Substitutions in a minibinder against a type 1 fimbrial assembly protein

The target was the outer membrane protein for export and assembly of type 1 fimbriae, from Enterobacteriaceae.

Target sequence: MALNTNTLANNVDLDDAVVSIVPTHGAIARAEFKASVGMKLLMTLTHNGKPVPFGAIAAAVDSQNSSIVADNGQVYLSGMPMAGKVRAKWGDGPDASCEADYRLPPESQNQALSQLSAACR

Starting binder sequence: SPNDEAAALERENIRILKAFLEFLKRGLARHMRENAGREGDPDVKRIVRAVRKQIRQIKRLLEEDARE

In silico complex, binder last:
């Protein structure tokens, strides 16, 4: 049986992807709003010494931002504060979820992307 | 110099995002192989849909920077 593997070219839901990234406001707040809209993070999440599983849902605690965890516990999140808490969940019950605290150094505000590792407990 | 450092940081961020994009693609391909025969399972489909959405998101970021 041949499965169709051209799924990476599926662009029918482009509006959905754009809406989840950036709040929309006028131009006046673009610079100030970018600082308040938040940081772009590439986080590596570990739980009990192992990567958080592929397919887990990682979400910022105080926002609507969520994303899916890729291989090796890596997840991309945007709209994140300089410090905060991320909750990851991959099943039901307390053994299939964890929380990670993080704090970015101040120089991260000058970078378009911040990389960090966080223990997810 | 400061201009050289700023350009180097921007190139590094683009390189990191490109590497992450390839990592997402490889992870999706592996997920589909490991779940062959279970493509109709809602949990399998949810992960495929979510990873594809993230791939589109990263591609958009790279295209806005005039990168491939």
């Amino acid at each position: 049986m041949a499965l169709n593997t051209n799924t990476l070219a599926n662009n029918v839901d482009l509006d959905d992807a754009v809406v989840s990234i950036v709040p929309t406001h006028g131009a006046i707040a673009r610079a100030e709003f970018k600082a308040s809209v938040g940081m772009k993070l590439l986080m590596t999440l570990t739980h009990n010494g192992k990567p958080v599983p592929f397919g887990a849902i990682a979400a910022a605690v105080d926002s609507q931002n969520s994303s899916i965890v890729a291989d090796n516990g890596q997840v991309y999140l945007s709209g994140m504060p300089m410090a905060g808490k991320v909750r990851a969940k991959w099943g039901d019950g307390p053994d299939a979820s964890c929380e990670a605290d993080y704090r970015l150094p101040p120089e991260s505000q000058n970078q378009a992307l911040s990389q960090l590792s966080a223990a997810c407990r | 110099s400061p201009n050289d450092e700023a350009a180097a940081l921007e190139r590094e961020n683009i390189r990191i995002l490109k590497a992450f994009l390839e990592f997402l693609k490889r992870g999706l391909a592996r997920h589909m192989r490991e779940n062959a025969g279970r493509e109709g399972d809602p949990d399998v489909k949810r992960i495929v849909r979510a990873v594809r959405k993230q791939i589109r998101q990263i591609k958009r970021l790279l295209e806005e920077d005039a990168r491939e």

All structures and changes in binding described here were predicted by computation, and none was measured.

The first mutant carried A50I+R52K in the binder's second helix, where Ala50 had rested against target Ile68 and Arg52 had made no steady target contact. It ranked worse than the parent sequence and was dropped. Ile50 still met Ile68 and Lys52 stayed free, but the binder shifted and its Ile47 lost target Gly55. The branched isoleucine may have fitted poorly, although neither substitution was tested alone.

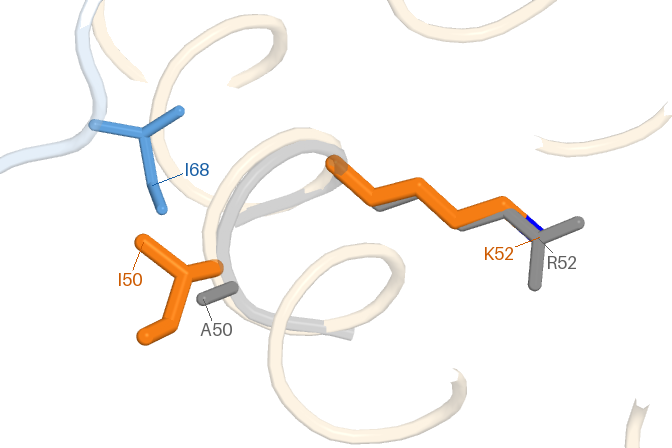
A50I+R52K beside target Ile68, with the old binder laid onto the new pose, old side chains in gray, new ones in orange and target residues in blue. These views use one predicted model apiece and draw its polar contacts as dashes; the text counts only contacts that most of the models share.

E39G replaced a binder loop glutamate that had no lasting contact with the target. Predicted affinity was essentially unchanged, and the parent sequence stayed. Gly39 was equally uninvolved, which probably explained the tolerance. Elsewhere, binder Gln54 gained a hydrogen bond to the backbone of target Tyr76, while binder Phe23 left target Asp71.

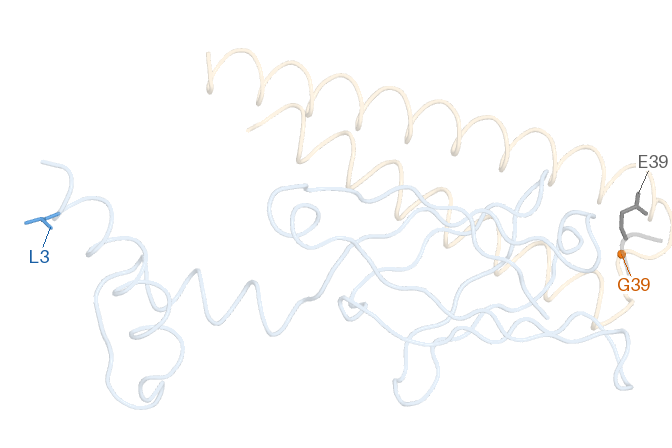
E39G, shown with target Leu3.

A50E+K53M changed the alanine on target Ile68 and a second-helix lysine with no steady partner. This mutant ranked level with the parent sequence and was not kept. Glu50 still lay against Ile68, perhaps through its nonpolar stem, and Met53 found no partner.

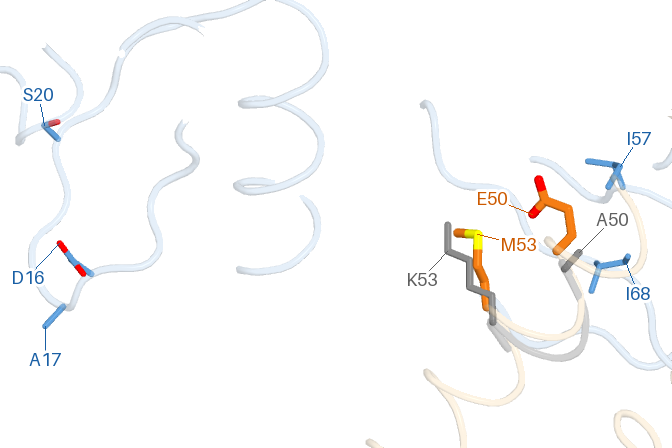
A50E+K53M with target residues including Ile57 and Ile68.

L61Y replaced a second-helix leucine that had leaned on target Tyr76. Predicted affinity was far higher, and the mutant became the parent sequence. Tyr61 itself made no steady contact. The binder instead shifted, and its first helix formed new contacts: Leu9 with target Ala112, Phe23 with target Ala70, and a hydrogen bond from Asn13 to target Tyr76. Contacts with target Leu113 and Gln115 were lost. The benefit may have come from this repositioning, but the contacts did not clearly explain its size.

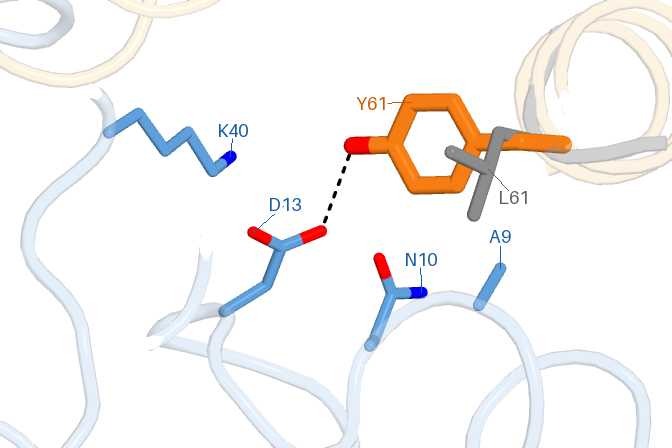
L61Y with target Ala9, Asn10, Asp13 and Lys40, the old binder laid onto the new pose.

N13D+Q54A altered both helices. Binder Asn13 had touched target Lys40 and hydrogen-bonded to target Tyr76, while binder Gln54 had hydrogen-bonded to target Ser67 and the backbone of target Ile68. The pair underperformed in silico and was discarded. Asp13 formed a salt bridge with Lys40, and Ala54 retained only packing against Ile68. The new charge pair apparently did not repay the lost hydrogen bonds, though the cost could not be assigned to either substitution.

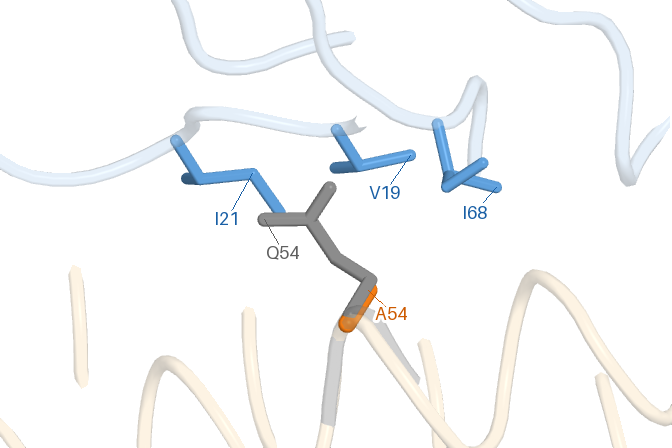
Q54A with target Val19, Ile21 and Ile68, the old binder laid onto the new pose.

V51Y put a large aromatic residue in the second helix, where valine had touched target Phe54. It ranked far worse, so valine stayed. Tyr51 reached target Phe54, Ile68 and Ala70, but the binder moved, losing the hydrogen bonds from its Asn13 to target Tyr76 and from its Gln54 to the Ile68 backbone. The ring was probably too bulky, gaining its own contacts at the expense of others.

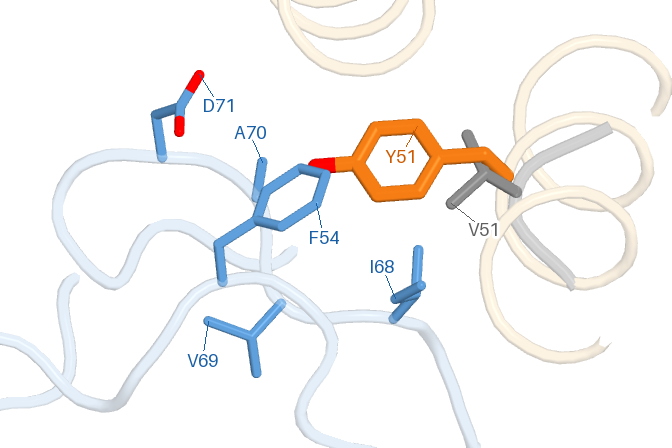
V51Y among target Phe54, Ile68, Val69, Ala70 and Asp71.

V51A+Y61D shortened the same valine on target Phe54 and replaced the binder tyrosine that lacked a steady partner. The mutant outperformed the parent sequence in silico and took its place. In a shifted pose, Ala51 met target Ile68, while Asp61 lay against target Lys40 and hydrogen-bonded to target Tyr76. The first helix regained target Leu113 and Gln115. A carboxylate plausibly suited the neighboring amine and hydroxyl, although the smaller residue at position 51 may also have helped.

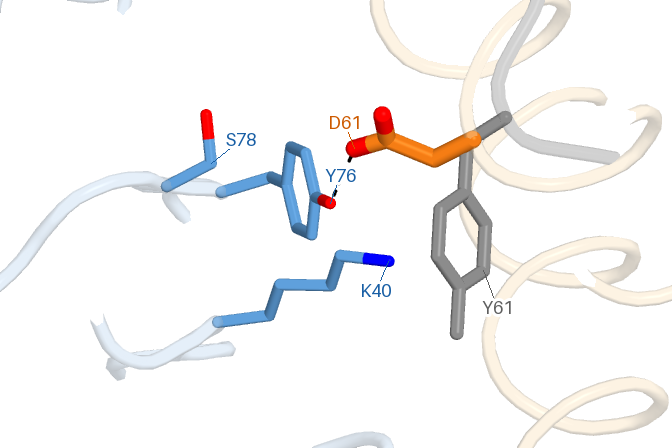
Y61D with target Lys40, Tyr76 and Ser78, the old binder laid onto the new pose.

D61L returned leucine to the place where aspartate had engaged target Lys40 and Tyr76. Predicted affinity was lower, and Asp61 was retained. Leu61 touched Tyr76 but had neither the hydrogen bond nor the lysine contact. Leucine had now ranked below both tyrosine and aspartate, suggesting that a purely nonpolar side chain suited this position poorly.

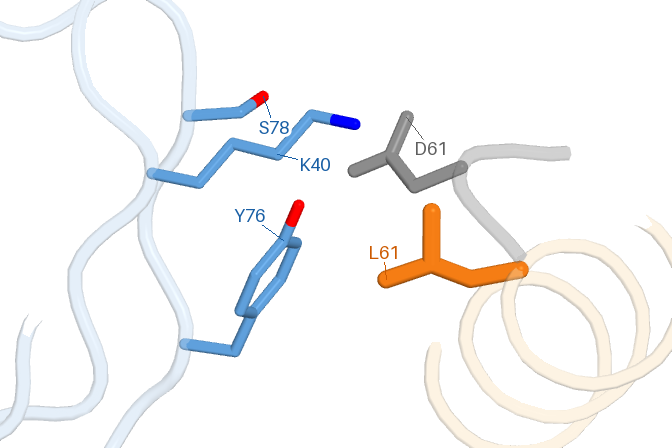
D61L with target Lys40, Tyr76 and Ser78.

N3S+I58V changed an asparagine without steady contacts near the binder's amino terminus and a second-helix isoleucine resting on target Tyr76. It ranked lower and was set aside. Ser3 stayed free and Val58 still met Tyr76, but binder Asp61 and Asp65 both lost their hold on target Lys40. The shorter valine may have supported this end of the helix less well, though its effect was not isolated.

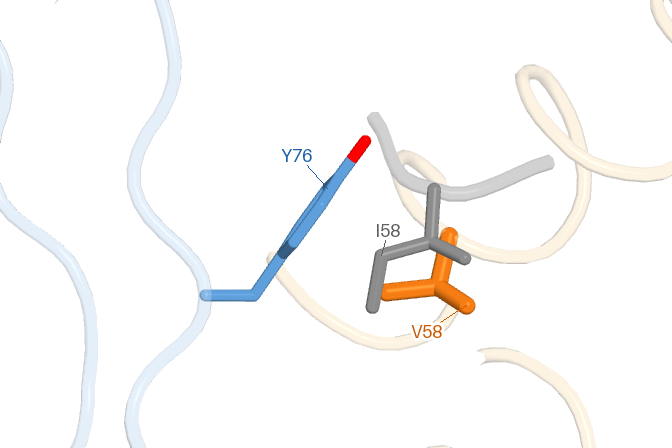
I58V beside target Tyr76.

Q54A+D65M removed two polar side chains from the second helix. Gln54 had touched target Ile68 and hydrogen-bonded to the backbone of target Tyr76, and Asp65 had formed a salt bridge with target Lys40. The mutant ranked higher and became the parent sequence. Ala54 only grazed target Ser67 and Ile68, whereas Met65 settled against target Lys40 and Ala112. Binder Glu64 took over the salt bridge, and binder Asp61 gained a hydrogen bond to target Ser78. Methionine may have added nonpolar packing while its neighbor preserved the charge pairing. Q54A had now appeared in both a better and a worse pair, leaving its own effect uncertain.

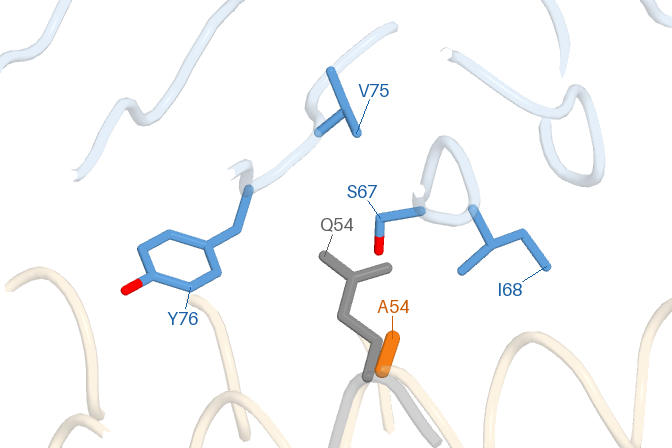
Q54A with target Ser67, Ile68, Val75 and Tyr76.

F23H exchanged a first-helix ring that had covered target Ala70, Asp71 and Asn72. The ranking hardly moved, and Phe23 was kept. His23 hydrogen-bonded to target Gln74 and the Asp71 backbone, so polar bonding seemed to offset the reduced packing.

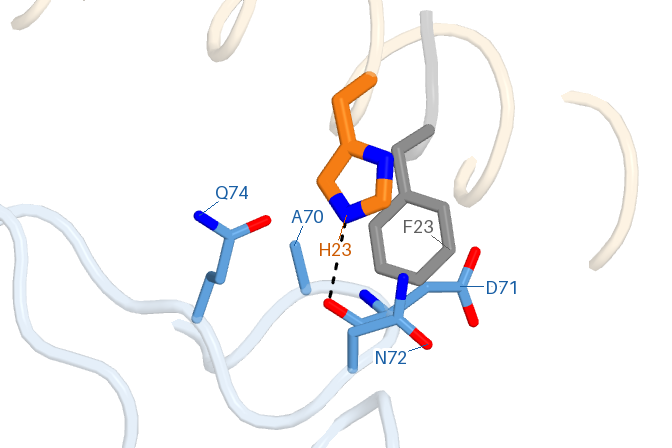
F23H with target Ala70, Asp71, Asn72 and Gln74.

F20I+A51Y replaced first-helix Phe20, which had spanned target Leu42, Ala70, Gln74, Val75 and Tyr76, and the alanine on target Ile68. This mutant ranked worse and was dropped. Ile20 reached only Ala70 and Gln74, Tyr51 stayed on Ile68, and the pose shifted. Either the loss of the broad phenyl ring or renewed crowding at position 51 could have been responsible.

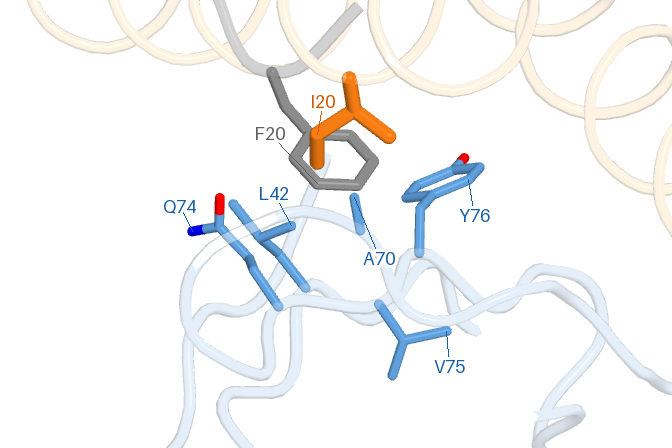
F20I with target Leu42, Ala70, Gln74, Val75 and Tyr76.

N13L+F20L changed that same phenylalanine along with binder Asn13, which had touched target Leu113. It underperformed in silico, leaving the parent sequence in place. Leu13 spread across target Leu42, Leu113, Ser114 and Gln115, but Leu20 held only target Gln74 and Tyr76. Both mutants lacking Phe20 thus pointed to a need for its flat ring, although each carried a second substitution.

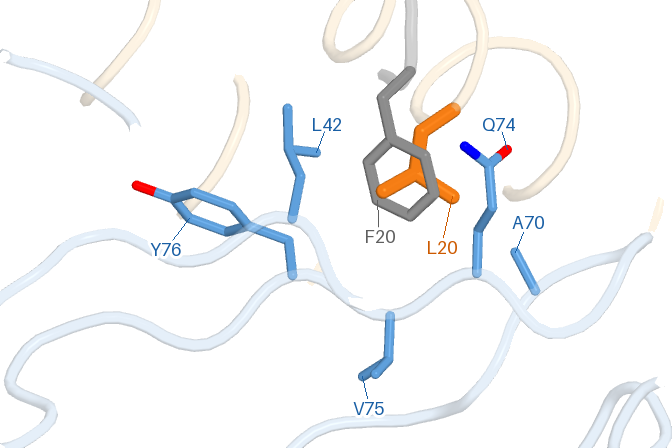
F20L with target Leu42, Ala70, Gln74, Val75 and Tyr76.

In L9T+Q57H, first-helix Leu9 had only brushed target Gln111, and second-helix Gln57 had only brushed target Ser78. Predicted affinity stayed about the same, and neither substitution was adopted. Thr9 remained marginal, while His57 hydrogen-bonded to Ser78. Such a bond at the interface edge may have done little more than replace one to water.

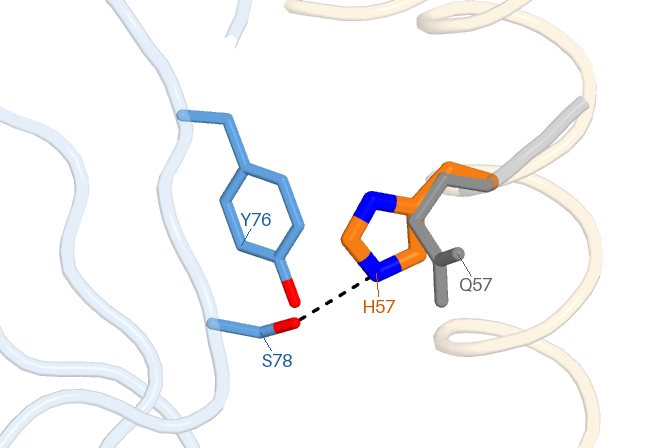
Q57H with target Tyr76 and Ser78.

F23H+G27A again replaced the ring on target Ala70, Asp71 and Asn72, together with a first-helix glycine in faint contact with target Phe54 and Asp71. It ranked alongside the parent sequence, which was retained. His23 repeated its hydrogen bonds and Ala27 met Phe54, but the added methyl group apparently contributed little.

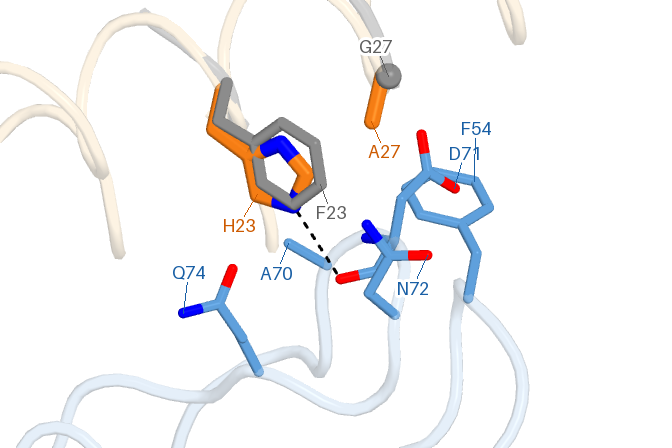
F23H+G27A with target Phe54, Ala70, Asp71, Asn72 and Gln74.

H31Y+E64S changed a first-helix histidine lying on target Phe54 and the binder glutamate paired with target Lys40. There was no appreciable change in rank, and the parent sequence stood. Tyr31 kept the Phe54 contact, binder Ile47 lost it, and Ser64 had no steady partner. The salt bridge may have been dispensable, unless the tyrosine compensated for its loss.

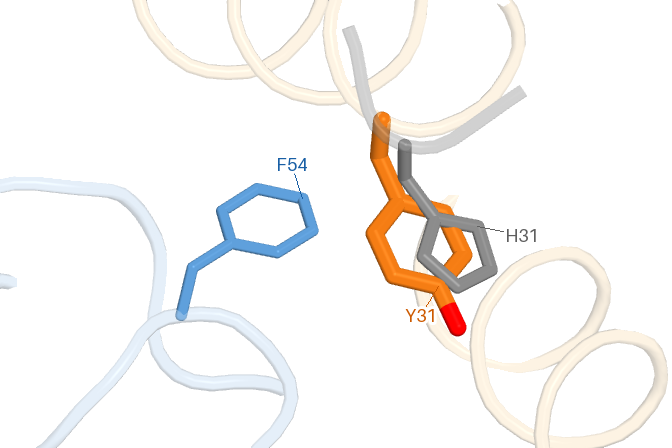
H31Y beside target Phe54.

The best design overall carried V51A+Q54A+L61D+D65M relative to the start. It ranked far better than the starting binder, and its interface was predicted with confidence.

Final binder sequence: SPNDEAAALERENIRILKAFLEFLKRGLARHMRENAGREGDPDVKRIVRAARKAIRQIKRDLEEMARE

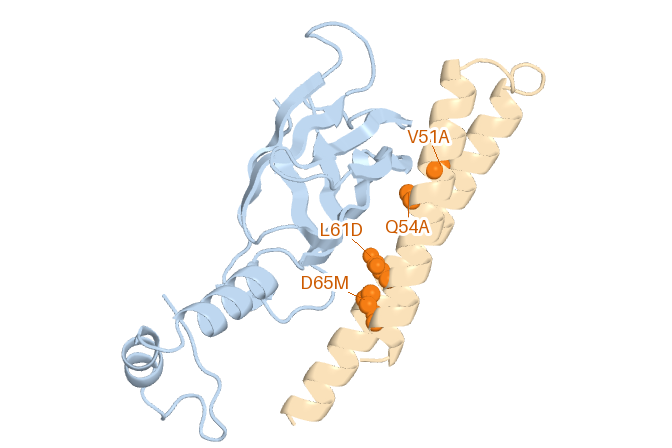
The whole final complex, with the target in pale blue, the binder in pale orange and side chains that differ from the start as orange spheres.

The predictions favored a nonpolar center with a broad aromatic ring at binder position 20, spanning target Leu42, Ala70 and Gln74 through Tyr76, and with binder Leu17 and Ile58 also against Tyr76. Small residues at binder positions 50 and 51 sat well against target Ile68, although glutamate was tolerated at 50. A ring at position 31 and binder Ile47 covered target Phe54, binder Arg30 paired with target Asp71, and position 23 accepted phenylalanine or histidine.

Around target Lys40, Tyr76 and Ser78, the predictions favored a hydrogen-bonding aspartate at binder position 61. Methionine at 65, reaching target Lys40 and Ala112, was favored together with alanine at 54. The clearest things to avoid were tyrosine at 51 and leucine at 61. Paired substitutions also argued, less directly, against an aliphatic residue at 20, isoleucine at 50 and valine at 58. Extra hydrogen bonds at the edge of the interface brought no evident gain in predicted affinity.